# Reading a Helical Groove: A Minibinder on a Head-Tail Connector Protein

The target is a head-tail connector protein from Anaerotignum faecicola, and the binder is a 74-residue minibinder. Proteins of this family help join the head of a phage to its tail.

Target sequence: MQKVVILMKLREVSAENLIRFAKIDDADEEPEVIEAIIEAGRKFVLSQTGLELEETDDKPDLAVAMLMVCADMYDNRSYETATGKAPSVNLAAQAIINQYCRNIL

Starting binder sequence: SPPPIPVEQKTKYAKQEEAHKGLKYILAWAEKRVEELKAQGYDAFAEIDVDPNDSKGKPYPANTVAFPVTIYVN

The predicted pose of the binder on its target:
Amino acid sequence: MQKVVILMKLREVSAENLIRFAKIDDADEEPEVIEAIIEAGRKFVLSQTGLELEETDDKPDLAVAMLMVCADMYDNRSYETATGKAPSVNLAAQAIINQYCRNIL
Amino acid sequence: SPPPIPVEQKTKYAKQEEAHKGLKYILAWAEKRVEELKAQGYDAFAEIDVDPNDSKGKPYPANTVAFPVTIYVN
């Protein structure tokens, strides 16, 4: 049973969700890469918003933003290390994330 | 179990810098549709896909994001 839930919490986003979302065909070849991307994406959203994980439970649009960021990381995974350059900013994902950003330094 | 059946689809387009508004719109729509179907006795859920290319493989216009959402019943 596959569960791609539109009201999914940020804490619930899984490798299986990303595989379906990004239509990843070769996930079985390097499953640790998918898991690393999931952890990096979740941490990225938390870092950008300044929210605690529990504060994201009622914000399903952040789960979608996480998936968008993770899909970009997956698409750029081989390009990244050759150039030493950070991935391009996903403007759509950033717009979603910015809704919840705290202005606290 | 048999695979879920797609029963409805809607796509919301937005400029990238306004993606938050487009996403809120389509999530609210999907939540309402799922709730209506559940009230009718269906085991319903929604799936979102964010794809830079349309179903024909053509990229959407620059600075555009699409939020295609499909409603399924089990």

The site poses a mixed chemical problem. The target's helices offer a greasy surface built from V64, M68, L91, A92, A95 and I96, and a nearby loop adds V4, V5, I6 and L7. Charged and polar residues sit among them: D61 is acidic, K3, R20 and K23 are basic, and Q99 and Y100 are polar. A binder has to cover the grease without stranding a charge. It meets the site with helix 1, the loop before it, and strands 2 and 3.

The structures here are modelled, and every verdict on binding is also computed, from how a structure prediction model scores the interface; nothing is measured.

## The far loop and the face of helix 1

Problem: What does a negative charge do at a loop position that faces no partner? The mutant carries A62D, and the binder's A62 has no steady contact with the target.

Solution: The calculation neither favors nor disfavors it, so the starting design stays the current lead. D62 also finds no steady partner, which may be why little changes. Elsewhere, the binder's K24 loses its modelled salt bridge to the target's D61.

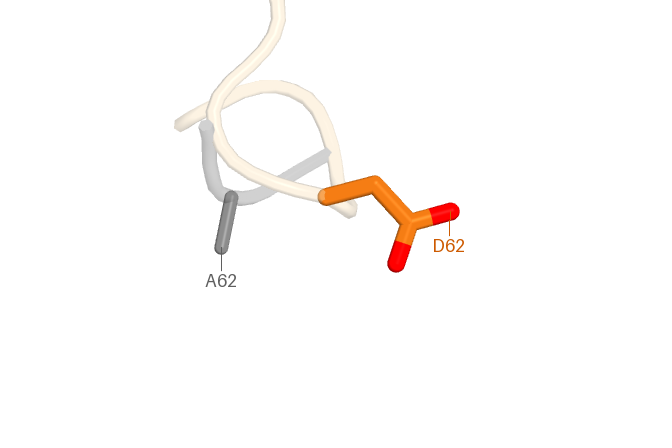
A62D, with the old side chain gray, the new one orange and the target's residues blue; the old binder is laid onto the new pose, and no target residue is close enough to be drawn. These views use one predicted model apiece and draw its polar contacts as dashes; the description keeps to bonds found in a majority of the models.

Problem: Can helix 1 and strand 2 both give up a polar group? H20Q replaces a binder histidine that packs on the target's A95, I96 and Q99. D49A removes a binder aspartate that forms a salt bridge with the target's K23.

Solution: The pair underperforms the current lead in silico, which stays. Q20 keeps all three neighbors, while A49 touches nothing steadily. The lost charge pairing is a plausible cause, but the swaps are not separated.

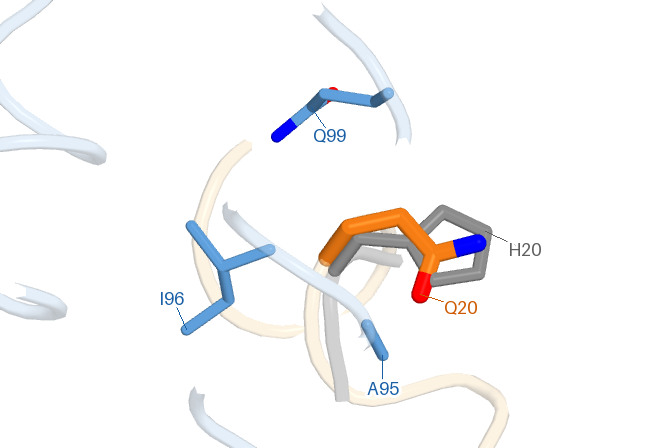
H20Q beside the target's A95, I96 and Q99.

Problem: Is there room for more bulk along helix 1? L23F enlarges a binder leucine packed on the target's D61, V64 and I96, and A30V enlarges a small alanine against the target's I6.

Solution: The mutant is strongly disfavored by the calculation, and the current lead holds. The model no longer places either side chain with confidence, so there are no contacts to interpret. Added size may be the problem, though which swap matters more is unknown.

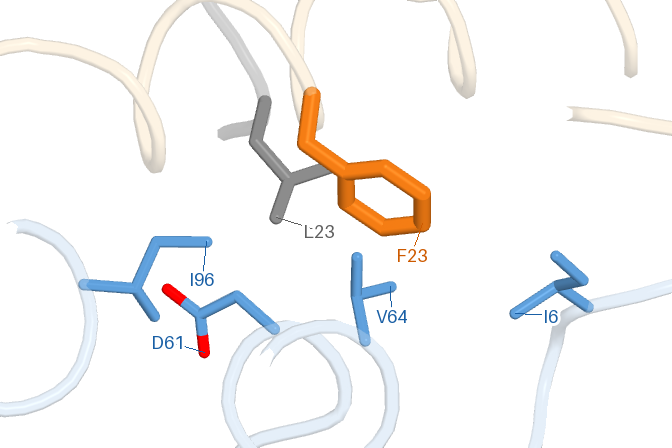
L23F near the target's I6, D61, V64 and I96.

## Strand 2 and helix 1 around I6

Problem: Can strand 2 carry a larger side chain beside the target's I6? The binder's A46 packs there and shares a backbone-to-backbone hydrogen bond with it; A46L adds bulk. D49E lengthens the acid paired with the target's K23.

Solution: This one falls far behind the current lead in silico, and the lead is kept. The pose shifts, and L46 only grazes the target's V5 and I6. E49 keeps its salt bridge, so the bulk of L46 is the likelier culprit, though the pair can't prove it.

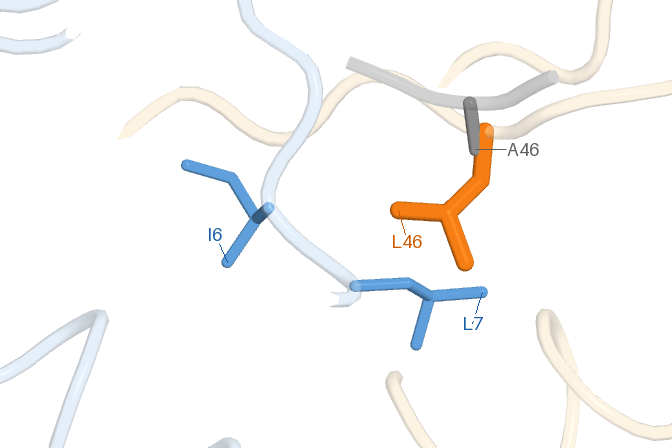
A46L near the target's I6 and L7.

Problem: Would aromatic rings cover I6 better? L27W replaces a binder leucine that packs on the target's I6 and D61, and A30F replaces the alanine that also packs on I6.

Solution: The calculation heavily disfavors the mutant, so the current lead is unchanged. Neither ring gets a trustworthy position in the model. Two large side chains may simply be too much here, but the swaps arrive together and share the blame.

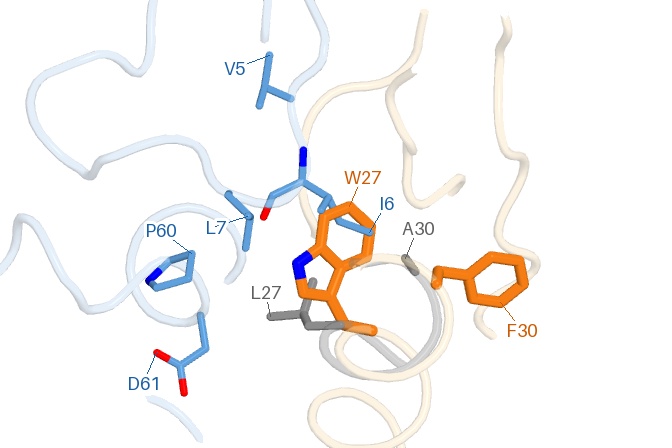
L27W and A30F, with the mutant laid onto the earlier design's pose, near the target's V5, I6, L7, P60 and D61.

## The loop before helix 1, and the strand edges

Problem: Does a positive charge suit the loop leading into helix 1? The swap is Q16K, and the binder's Q16 packs on the target's L91 and A92.

Solution: In silico it draws level with the current lead, which stays. K16 packs on the same two residues, probably because its long chain can cover them much as glutamine does.

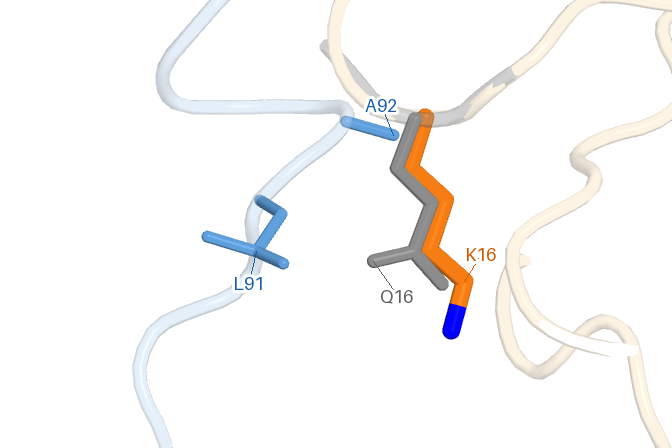
Q16K over the target's L91 and A92.

Problem: What happens when a charge is reversed near the end of strand 2? D51K is the swap, and the binder's D51 has no steady contact with the target.

Solution: The calculation sees no real difference, and the current lead remains. K51 gains no steady partner either, which fits a position that matters little. The binder's E47 stops packing on the target's V4, at no visible cost.

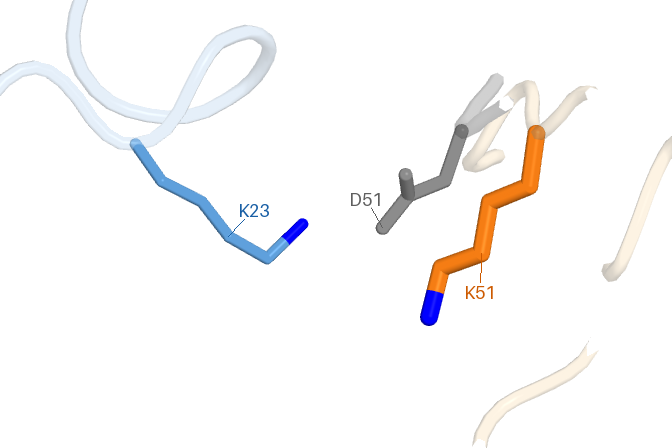
D51K, with the target's K23 drawn.

Problem: Do two loop swaps behave differently together? This mutant combines Q16K, where glutamine packs on the target's L91 and A92, with A62D, where alanine has no steady contact.

Solution: The pair is favored by the calculation and becomes the current lead, carrying K16 and D62 forward. K16 still packs on L91 and A92, and D62 still touches nothing steadily. Neither swap helps alone, and the contacts don't explain why the two do better together.

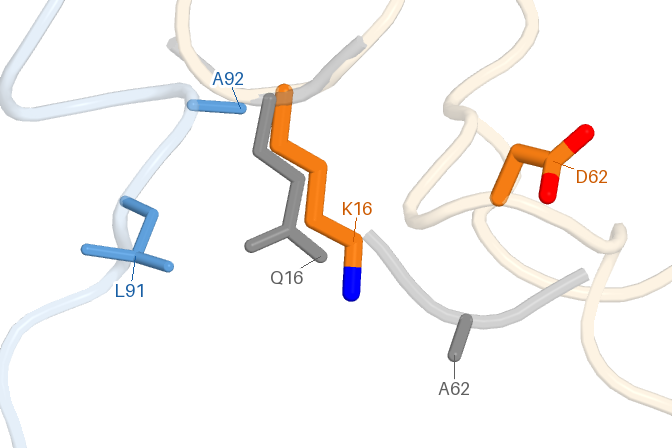
Q16K and A62D, with the target's L91 and A92.

## Helix 1 from end to end

Problem: Could a basic residue at position 27 exploit the target's D61? L27R replaces the leucine that packs on I6 and D61.

Solution: It underperforms the current lead by a wide margin in silico, and the lead stays. R27 does form the modelled salt bridge with D61 and still packs on I6, but the binder's K24 loses its own bond to D61. Placing a charge against greasy I6 probably costs more than the new pairing returns.

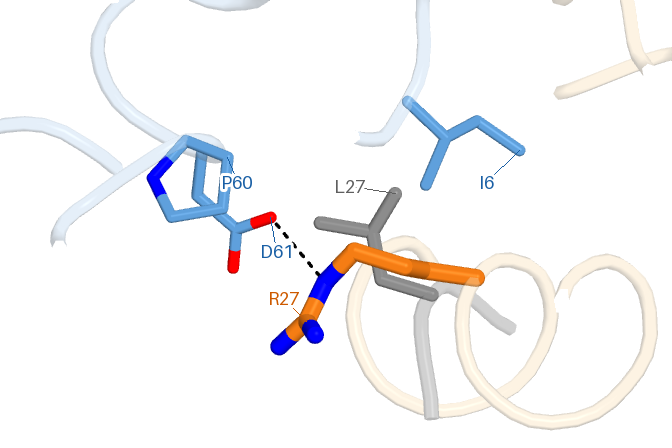
L27R near the target's I6, P60 and D61.

Problem: How much of the side chain at position 16 is needed? K16A trims the lead's lysine, which packs on the target's L91 and A92, to a stub.

Solution: The calculation disfavors the trim, so K16 is retained. A16 still packs on L91 and A92 and adds S88, so a simple contact tally misleads. The loss of a long, charged chain is a reasonable suspect.

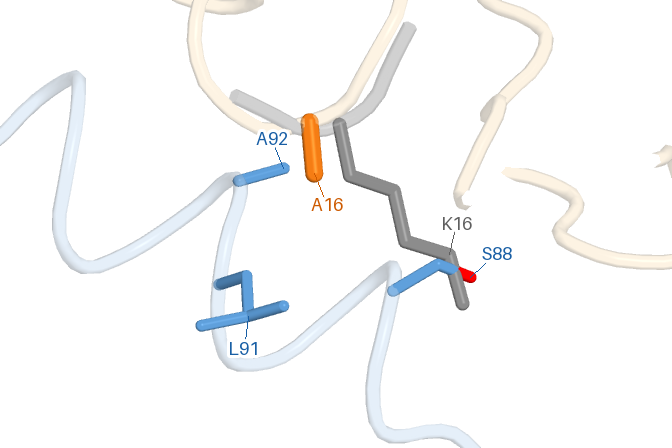
K16A near the target's S88, L91 and A92.

Problem: Does position 20 need polarity, or only shape? H20V puts a greasy side chain where histidine packs on the target's A95, I96 and Q99.

Solution: The mutant is strongly disfavored in silico, leaving the current lead in place. V20 touches the same three residues, so the neighbors alone don't account for the drop. Valine has no polar group to offer near Q99, which may be what hurts.

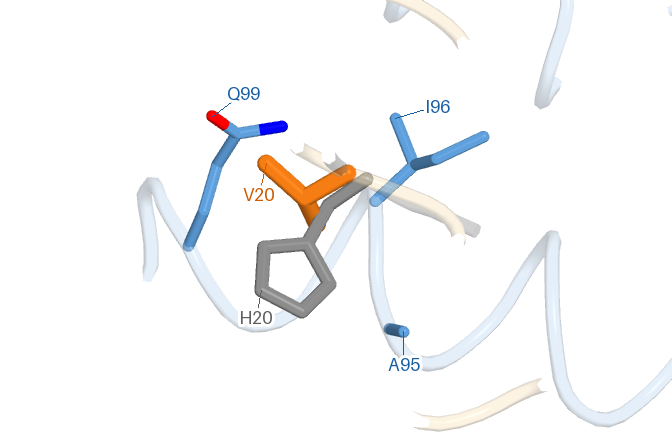
H20V beside the target's A95, I96 and Q99.

## The middle of strand 2 and the end of strand 3

Problem: Does strand 2 notice the loss of one methylene? I48V slightly shortens a binder side chain that packs on the target's I6.

Solution: The swap ties with the current lead by calculation, and the lead is kept. V48 still packs on I6. Both residues are greasy and similar in size, so the even result is unsurprising.

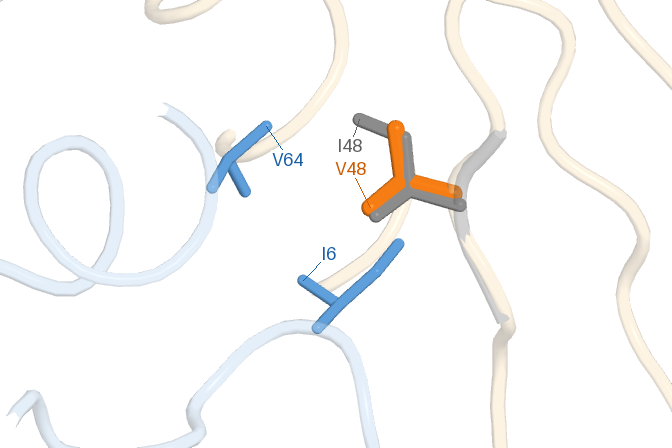
I48V near the target's I6 and V64.

Problem: Can a residue away from the target matter? P68T changes a strand 3 position with no steady target contact.

Solution: The mutant outperforms the current lead in silico and replaces it, so T68 joins K16 and D62. T68 makes no steady contact either, so the interface doesn't explain the gain. Threonine generally suits a strand better than proline does, and the benefit may lie within the binder.

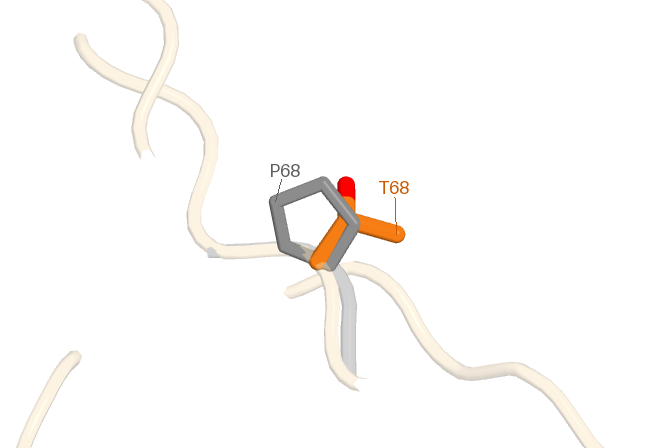
P68T; no target residue is close enough to be drawn.

## Helix 1 against I6, L7 and D61

Problem: Can position 30 hold a long, charged side chain? A30R replaces an alanine that only grazes the target's I6.

Solution: It is disfavored by the calculation, and the current lead stands. R30 packs on the target's L7, but the binder's E31 loses that contact and A46 loses its packing and backbone hydrogen bond with I6. The larger side chain probably disturbs its surroundings.

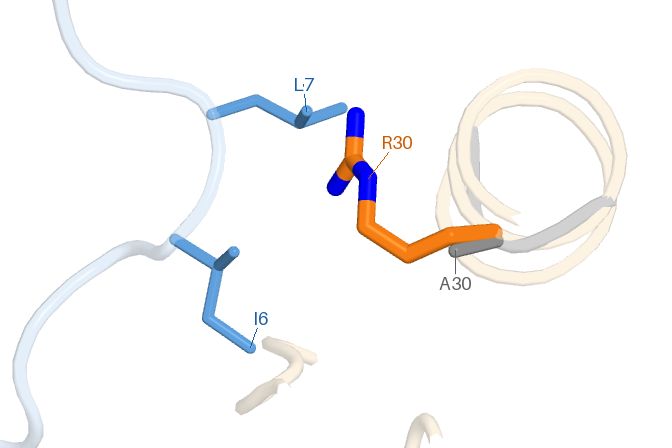
A30R near the target's I6 and L7.

Problem: Is lysine an easier way to reach D61 from position 27? L27K replaces the leucine packed on the target's I6 and D61.

Solution: The prediction drops sharply, and the current lead is untouched. K27 packs on I6 and forms a salt bridge with D61, while the binder's K24 loses its links to D61 and Y100. As with arginine, a charge set against I6 seems a poor exchange.

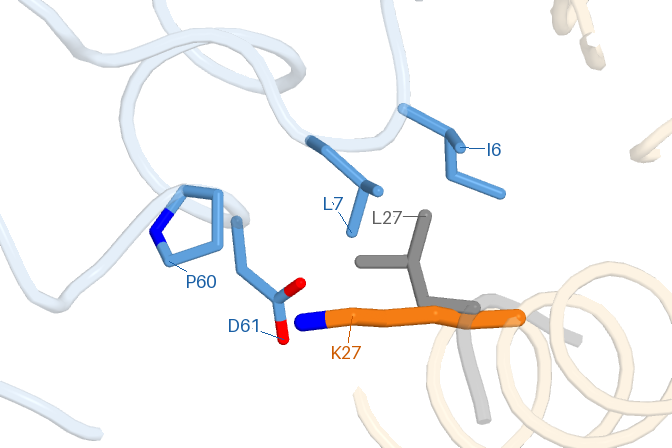
L27K near the target's I6, L7, P60 and D61.

Problem: What if position 27 stays greasy but becomes more flexible? L27M alters the contact with the target's I6 and D61, while E31D shortens an acid packed on L7.

Solution: By calculation the mutant matches the current lead without displacing it. M27 packs on I6, D61 and also P60, while D31 hardly reaches L7. Methionine is uncharged and close to leucine in size, which likely makes it tolerable.

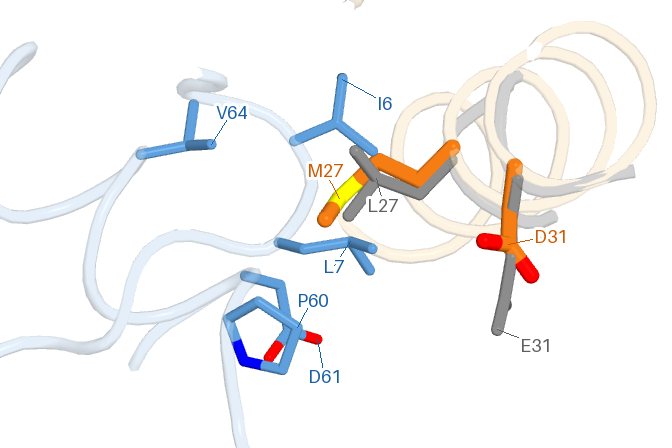
L27M and E31D near the target's I6, L7, P60, D61 and V64.

Problem: Does phenylalanine at position 23 fare differently with another partner? L23F replaces the leucine on the target's D61, V64 and I96, and E47A removes an acid that packs on and salt-bridges the target's R20.

Solution: The mutant lags far behind the current lead in silico, and the lead remains. F23 gains I6 and P60 but loses I96, and A47 packs on K3 with no salt bridge. Ring size and the missing charge are both suspects, and this pair can't divide the blame.

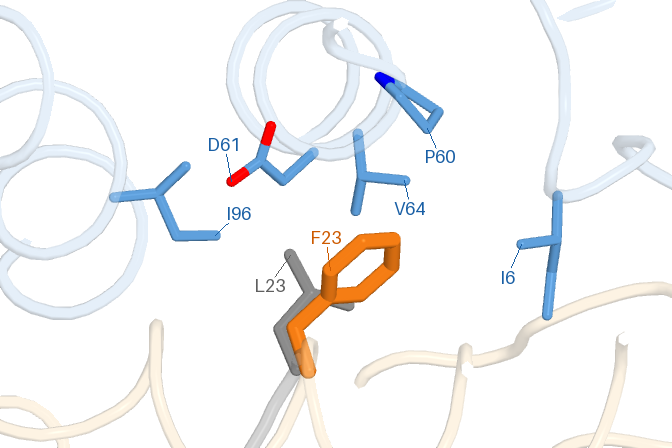
L23F near the target's I6, P60, D61, V64 and I96.

## Strand 2 at F21, and helix 1 at V64

Problem: Is there spare room beside the target's F21 and M68? V50I adds one methylene to the binder valine that packs on both.

Solution: The calculation disfavors it, and V50 stays in the current lead. I50 keeps both neighbors, but the binder's F45 loses K3 and A46 loses its backbone hydrogen bond to I6. Even this small increase in size may nudge the strand.

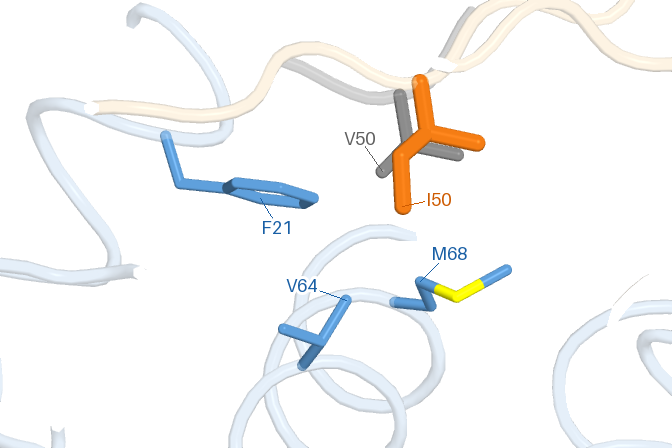
V50I near the target's F21, V64 and M68.

Problem: Does the branching of a greasy side chain matter at position 23? L23I swaps the leucine packed on the target's D61, V64 and I96 for its isomer.

Solution: In silico the two are level, so the current lead keeps L23. I23 packs on the same three residues, as expected from equal size and greasiness. The binder's K24 loses its links to D61 and Y100 without a visible penalty.

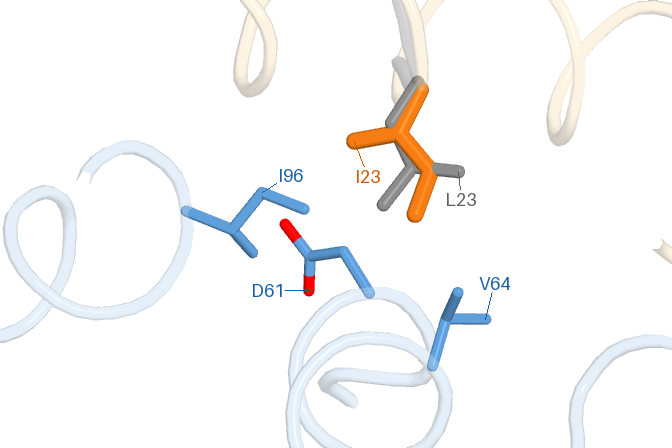
L23I near the target's D61, V64 and I96.

## What this target wants from a binder

The last lead is the overall best. It differs from the start by Q16K, A62D and P68T, and the calculation favors it by a large margin over the starting design.

Final binder sequence: SPPPIPVEQKTKYAKKEEAHKGLKYILAWAEKRVEELKAQGYDAFAEIDVDPNDSKGKPYPDNTVAFTVTIYVN

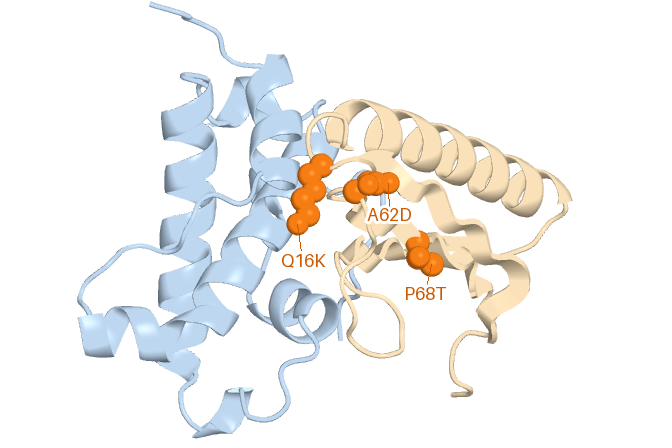
The whole final complex, with the target pale blue, the binder pale orange, and the side chains that differ from the start shown as orange spheres.

The predictions favor a greasy, medium-sized core on helix 1. Position 23 accepts leucine or isoleucine, and both mutants with phenylalanine there do badly, though each carries a second swap. Position 27 wants an uncharged side chain such as leucine, with methionine tolerated alongside E31D. Arginine and lysine fail there even with a modelled salt bridge to the target's D61.

At position 20, histidine is preferred to valine; glutamine is tested only alongside D49A. Position 16 favors a long side chain over alanine, and lysine helps when paired with D62.

Small residues suit the tight spots. Arginine is disfavored at position 30, and the larger V30, F30 and L46 appear only in failing pairs. Valine at position 50 is better left alone, whereas I48 can shorten to valine.

Acids at 47 and 49 sit sensibly opposite the target's R20 and K23. Removing either coincides with a worse prediction, but never in isolation.

Two habits are worth avoiding: adding bulk where the fit is already close, and counting contacts as if they were a verdict. K24's salt bridge disappears in mutants that hold level, and P68T improves the prediction without touching the target.